# Reshaping a minibinder against a YlbF family regulator

The target is a YlbF family regulator from a Mollicutes bacterium.

Target sequence: MLDVLIKTDDTIDLIDQSDIIKSLKKLKKEIDKNDEVQMLISNFNKHKKKYENDLIITKQLSLAKEELYNHPLIYEYRKLFNELNLSILLFNTKILKLLNNKSNVCNNGV

Starting binder: SILERLEELARSDPEVTVRVLIAAGRIAEILLESADAIDPEAKETLEKIKSLFEQNAEILRSQSSN

Backbone model:
């Protein structure tokens, strides 16, 4: 049945109930309220924007990145983020292959 | 993982592929909410992939006589 009605709230509930998404959201809330982490994020973004403007990598940028990424909350968040990001990249490849048997499939080469 | 389950569902039951694409797009959106701070290099690719999921969901929906 090609026109199965999909309830948006059912799909959102399934995603929100998965363990990895719950863990990501919990860590995000902890990150958002942690003043030390927010300062590290702000410092990293400051030096990243300076690099984007000047195209010069500095020790200050490298240190800011290292301090941010070594924070326990950021380390755990990035671990889960990277797992999901890799899964999305793999899913994209597989779903495009599945869809290629149908004409008019959008493919941006990613 | 949830993405593996979604891919397996679309493969075994093509009739729910639109629902699968919408779900994958939501997961991409969740990652995009923090990509700037956490992995800014992933942001552009995630935006393109999310857009691709949405476009293919719309293409398939329009082909199903809706």
């Amino acid at each position: 049945m090609l026109d199965v009605l999909i309830k948006t709230d059912d799909t959102i509930d399934l995603i929100d109930q998965s363990d990895i998404i719950k863990s990501l959201k919990k860590l995000k809330k902890e990150i958002d309220k942690n003043d030390e982490v927010q300062m590290l994020i702000s410092n990293f973004n400051k030096h990243k924007k300076k690099y984007e403007n000047d195209l010069i990598i500095t020790k200050q940028l490298s240190l800011a990145k290292e301090e941010l990424y070594n924070h326990p909350l950021i380390y755990e968040y990035r671990k889960l983020f990277n797992e999901l990001n890799l899964s999305i990249l793999l899913f994209n490849t597989k779903i495009l292959k599945l869809l290629n048997n149908k004409s008019n499939v959008c493919n941006n080469g990613v | 993982s949830i993405l593996e389950r979604l891919e397996e569902l679309a493969r075994s039951d093509p009739e729910v592929t639109v629902r699968v694409l919408i779900a994958a797009g939501r997961i991409a959106e969740i990652l995009l909410e923090s990509a700037d701070a956490i992995d800014p290099e992933a942001k552009e690719t995630l935006e393109k992939i999310k857009s691709l999921f949405e476009q293919n969901a719309e293409i398939l929906r329009s082909q199903s006589s809706n």

Every structure and binding effect here comes from prediction, not measurement.

## 1. I2->F + F53->M

After I2->F + F53->M, the binder is predicted to hold the target more loosely than the reference, our best design so far, does. Binder F53 sits against target I88, F91 and N92; methionine trades these for I95, while the new F2 meets target I15. Losing the broad ring may be the cost. We keep the starting design.

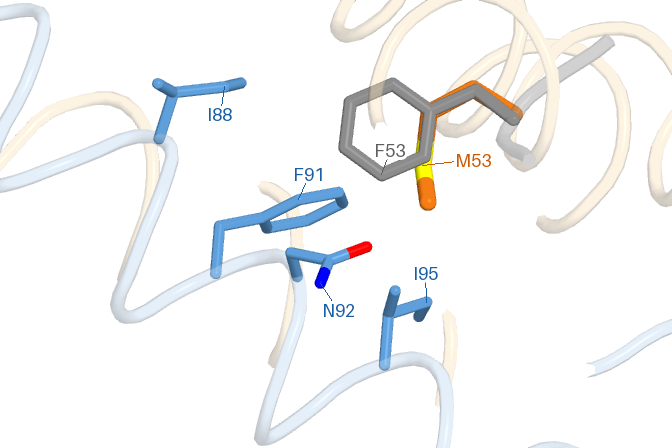
F53->M, with the old side chain gray, the new one orange, and target I88, F91, N92 and I95 blue. Dashes in these pictures mark polar contacts in a single prediction; only those that persist from model to model count as bonds in the text.

## 2. E7->I + E15->W

What E7->I + E15->W does, basically, is reduce predicted binding. Isoleucine keeps the first helix against target F91 and K94 and adds I95, but gives up a charge that suits the lysine. Tryptophan, like the glutamate before it, only grazes target V4, so its bulk seems to buy little.

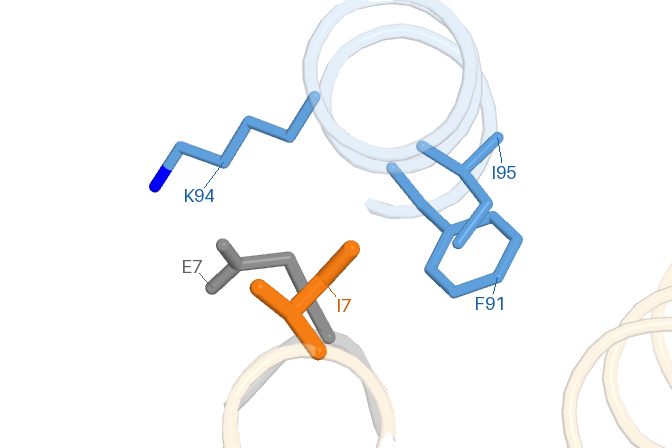
E7->I beside target F91, K94 and I95.

## 3. E7->P + R26->I

When you put E7->P + R26->I into the binder, predicted affinity falls sharply, and the complex cannot be modelled reliably. Isoleucine removes a positive charge near target K25, which sounds helpful. But proline lacks the backbone hydrogen a helix needs, and may disrupt the stretch facing target F91 and K94.

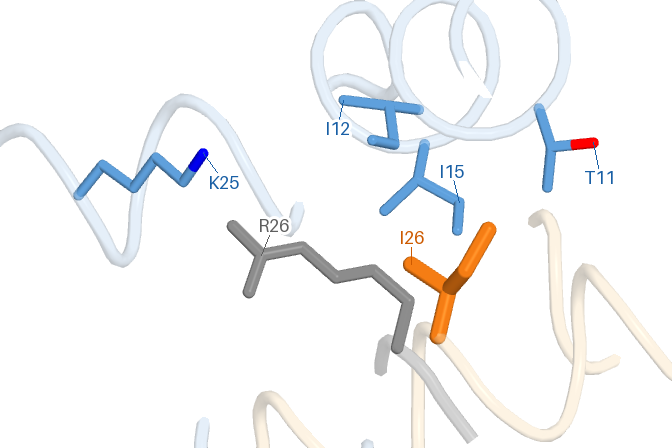
R26->I, overlaid on the earlier design's pose, with target T11, I12, I15 and K25.

## 4. V18->E + L60->F

Introducing V18->E + L60->F keeps predicted affinity about level. Binder position 18 has no lasting contact either way, and position 60 loses only a faint touch on target L99 and K102. Both look peripheral, and the reference stays.

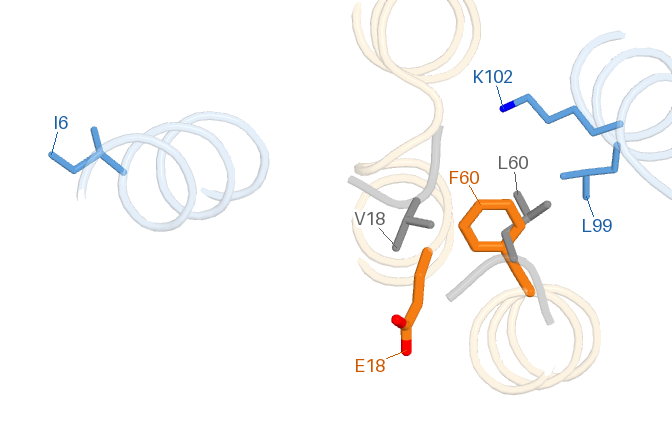
L60->F and V18->E, with target I6, L99 and K102.

## 5. I2->Y + F53->Y

After I2->Y + F53->Y, the modelled grip is far looser than the reference's, with no trustworthy placement of the binder. Tyrosine at 53 keeps the ring but adds a hydroxyl, which may fit poorly around target I88 and F91. The bulkier residue at binder position 2 could also be responsible.

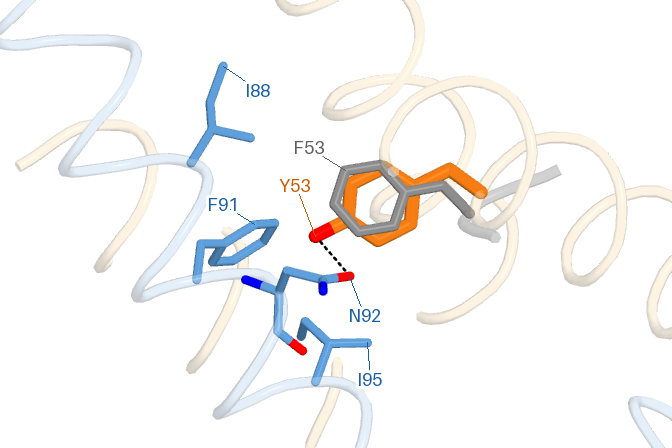
F53->Y among target I88, F91, N92 and I95.

## 6. L31->V + I49->R

What L31->V + I49->R does is greatly reduce predicted binding, leaving the binder's position uncertain. In the reference, L31 lies against target F81, L84, N85 and I88, and I49 against target I88, N92 and V110. Shortening one and charging the other plausibly spoils this largely hydrophobic patch.

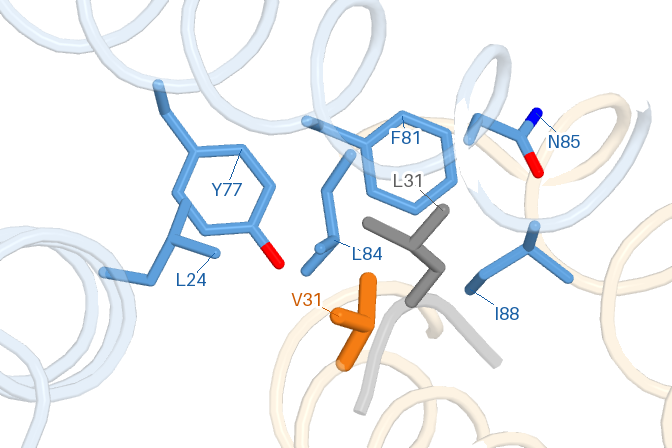
L31->V, with target F81, L84, N85 and I88.

## 7. R11->E + A37->F

When you put R11->E + A37->F into the binder, predicted affinity rises. Look at the loop: alanine hardly reaches target I41 and F44, whereas phenylalanine rests on both, and its backbone hydrogen-bonds to target Y69. Binder position 11 just brushes target L98 either way. Filling a hydrophobic space is the likelier explanation, though the changes come together. This mutant becomes the reference.

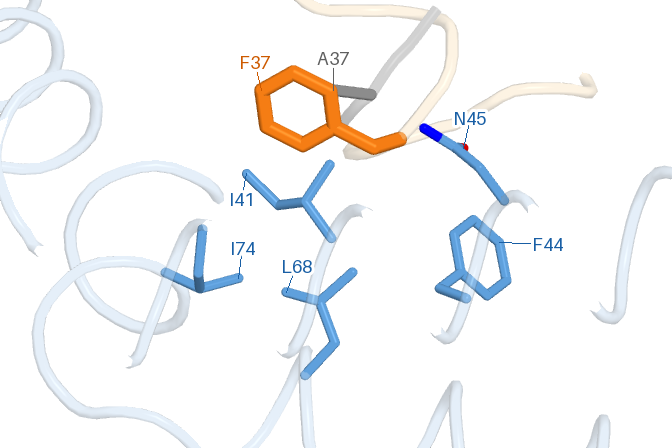
A37->F beside target I41, F44 and L68.

## 8. E7->F + R19->A

Introducing E7->F + R19->A raises predicted affinity. Phenylalanine gives up a salt bridge to target K94 but spreads across F91, K94, I95 and L98. Alanine loses arginine's bonds to target D9 and the I6 backbone, and nestles against target K7 and T8. Nearby, binder E15 pairs with target K7. Closer packing seems to outweigh the lost polar bonds, and we carry both changes forward.

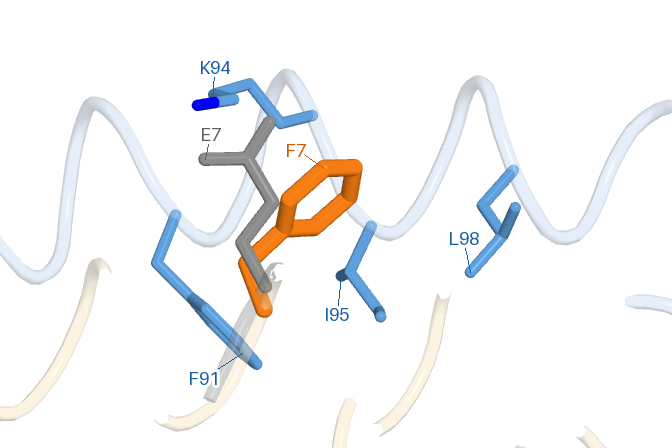
E7->F, with target F91, K94, I95 and L98.

## 9. L9->R + A23->G

After L9->R + A23->G, the binder is expected to hold on about as tightly as the reference. Glycine loosens the contact with target T11 and I15, and the new arginine only skims target L14. Binder L6 and R26 pick up target I15 and I12, respectively, perhaps compensating. The reference stands.

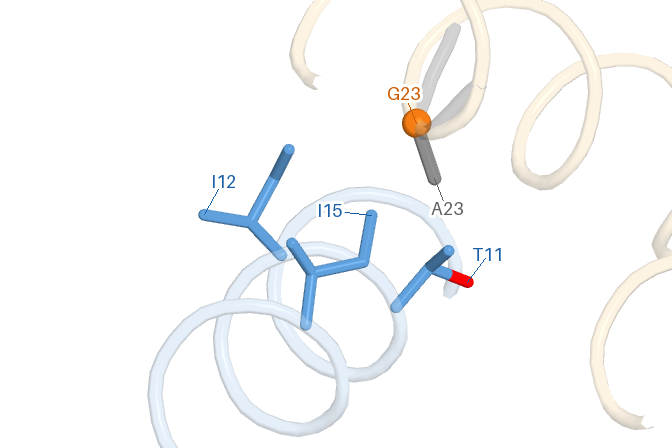
A23->G facing target T11, I12 and I15.

## 10. L21->F + L31->I

What L21->F + L31->I does is cut predicted binding steeply. Phenylalanine adds target L99 to its contact with I95, but isoleucine, branching closer to the backbone, loses target N85. Binder F37 also loses target F44 and its bond to Y69. Shape may matter here as much as hydrophobicity.

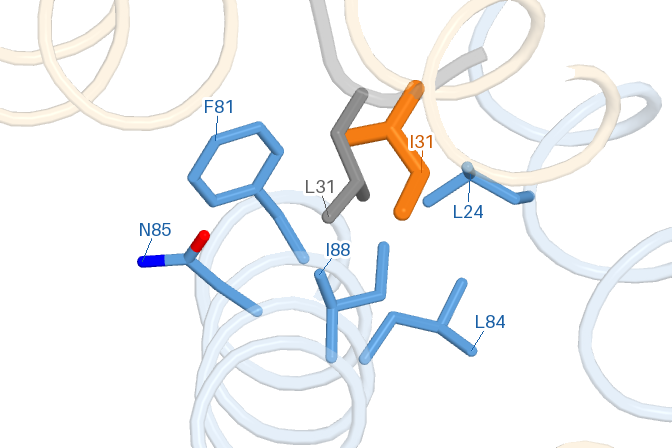
L31->I, with target F81, L84, N85 and I88.

## 11. L9->R + L60->I

When you put L9->R + L60->I into the binder, computed affinity drops a long way. Binder position 9 has no stable contact, and 60 still only grazes target L99. Binder I2 and L46 slip off target S18 and I88, respectively, but the contacts don't really explain so large a loss.

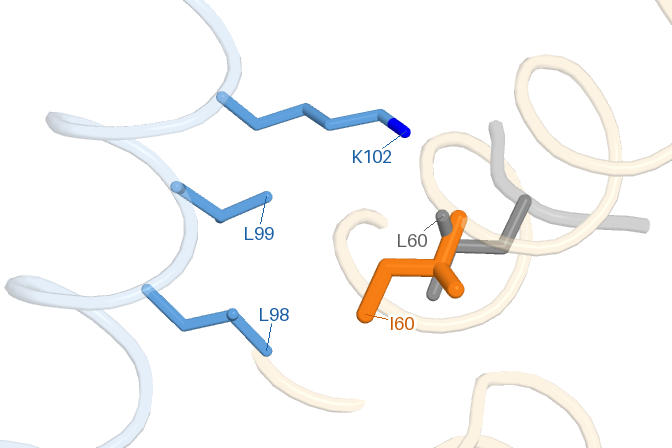
L60->I near target L98, L99 and K102.

## 12. D36->N + L46->A

Introducing D36->N + L46->A greatly lowers predicted affinity, and no dependable complex emerges. The backbone of binder D36 hydrogen-bonds to target K48; asparagine could do that too, but lacks the complementary charge. Alanine removes most of the side chain that meets target I88. Either could matter.

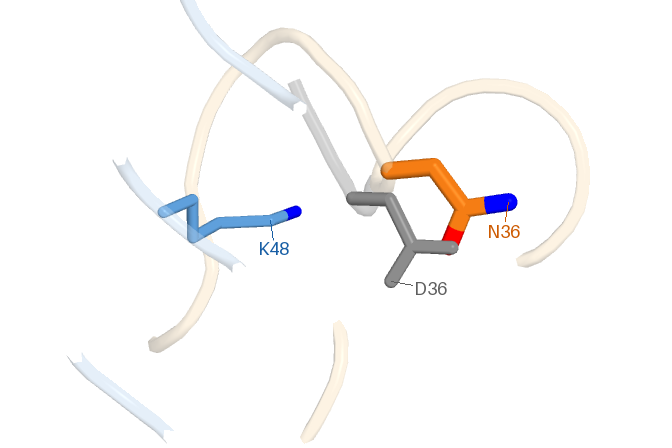
D36->N beside target K48.

## 13. E11->S + E15->Q

After E11->S + E15->Q, the predicted hold is about as tight as the reference's. Serine, like glutamate, only brushes target L98. Glutamine drops the salt bridge to target K7, but binder D13 takes it over, so that pairing looks replaceable. We keep the reference.

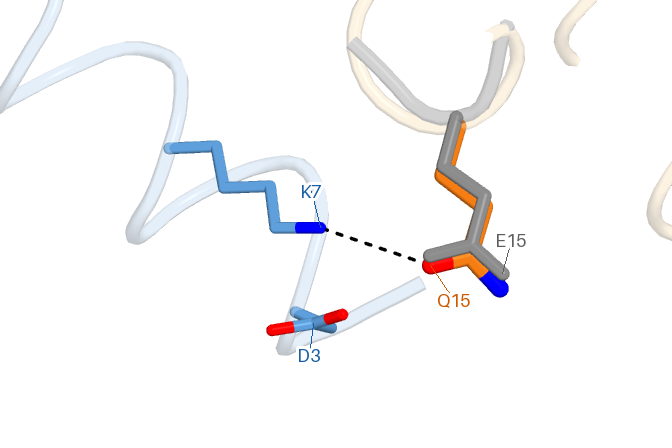
E15->Q, with target D3 and K7.

## 14. L6->V + E15->V

What L6->V + E15->V does is weaken predicted binding substantially. Valine at 15 swaps the salt bridge to target K7 for contact with target D3 and V4, while valine at 6 loses a light touch on target F91. Valine also suits helices poorly, so the binder's own fold may suffer.

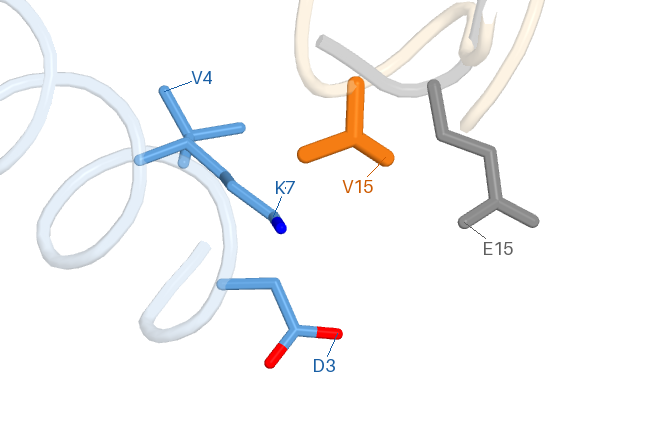
E15->V, with target D3, V4 and K7.

## 15. D39->I + P40->Y

When you put D39->I + P40->Y into the binder, expected affinity falls heavily. Isoleucine stays on target F81, but tyrosine loses proline's contact with target F44. The backbone bonds from binder D36 and I38 to target K48 and Y69 disappear too, suggesting that the original pair shapes the loop.

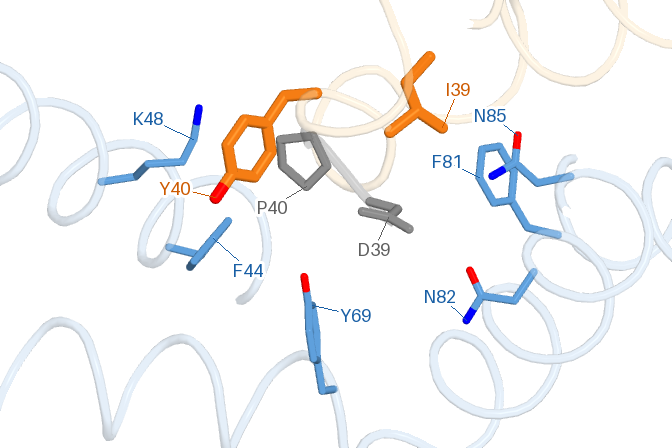
P40->Y and D39->I, with target F44, K48, Y69 and F81.

## 16. I27->Y + L31->A

Introducing I27->Y + L31->A lowers predicted affinity by a wide margin. Tyrosine keeps target I15 and I21 but trades I88 for L84. Alanine retains only target L84, abandoning F81 and N85. A bigger neighbor apparently cannot make up for the missing leucine.

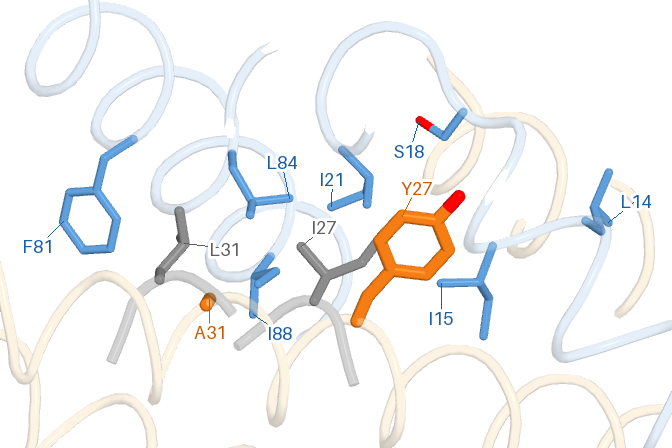
I27->Y and L31->A, with target I15, I21, F81, L84 and I88.

## 17. I59->M + R61->Y

After I59->M + R61->Y, the modelled grip roughly matches the reference's. Tyrosine settles against target M1 and V4, while methionine loses faint contacts with target N104 and C106. Extra contact near the binder's end seems to add little, and the reference stays.

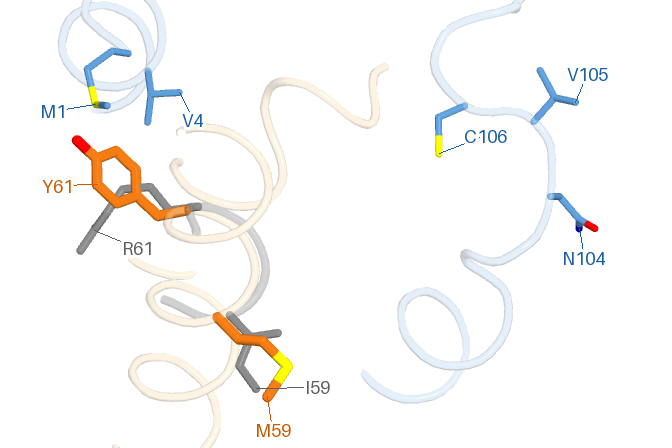
R61->Y and I59->M, with target M1, V4, N104 and C106.

## 18. F7->L + Q55->R

What F7->L + Q55->R does is leave predicted binding about as it was. Leucine keeps target F91, K94 and I95, losing L98, and arginine eases away from target C106. So binder position 7 appears not to require a ring. We keep the reference.

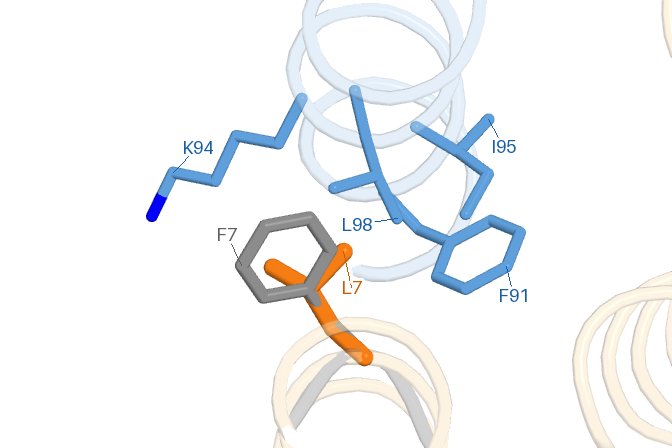
F7->L, with target F91, K94, I95 and L98.

## What this target wants

The best design is mutant 8, carrying E7->F + R11->E + R19->A + A37->F. It is predicted to bind far better than the start, with a confidently modelled interface.

Final binder: SILERLFELAESDPEVTVAVLIAAGRIAEILLESADFIDPEAKETLEKIKSLFEQNAEILRSQSSN

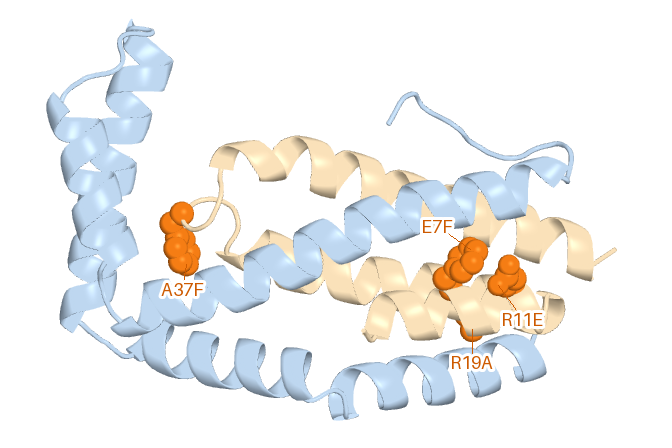
The final complex, target pale blue and binder pale orange, with changed side chains as orange spheres.

The predictions favor hydrophobic coverage of the target helix running from F81 to L99. On the binder, that means leucine at 31, phenylalanine at 53, aliphatic residues at 27, 46 and 49, and phenylalanine or leucine at 7. They also favor phenylalanine at 37 against target I41 and F44, in a loop that keeps D36, D39, P40 and its backbone bonds to target K48 and Y69. A small residue at binder position 19 fits against target K7 and T8, and a polar one suits position 15.

Since the changes all come in pairs, individual preferences remain inferences. Still, the predictions argue against shrinking or reshaping binder L31, replacing F53, putting charge at 49, placing proline in the first helix, or remodelling the loop's end. And added contact alone is no guarantee of better predicted binding.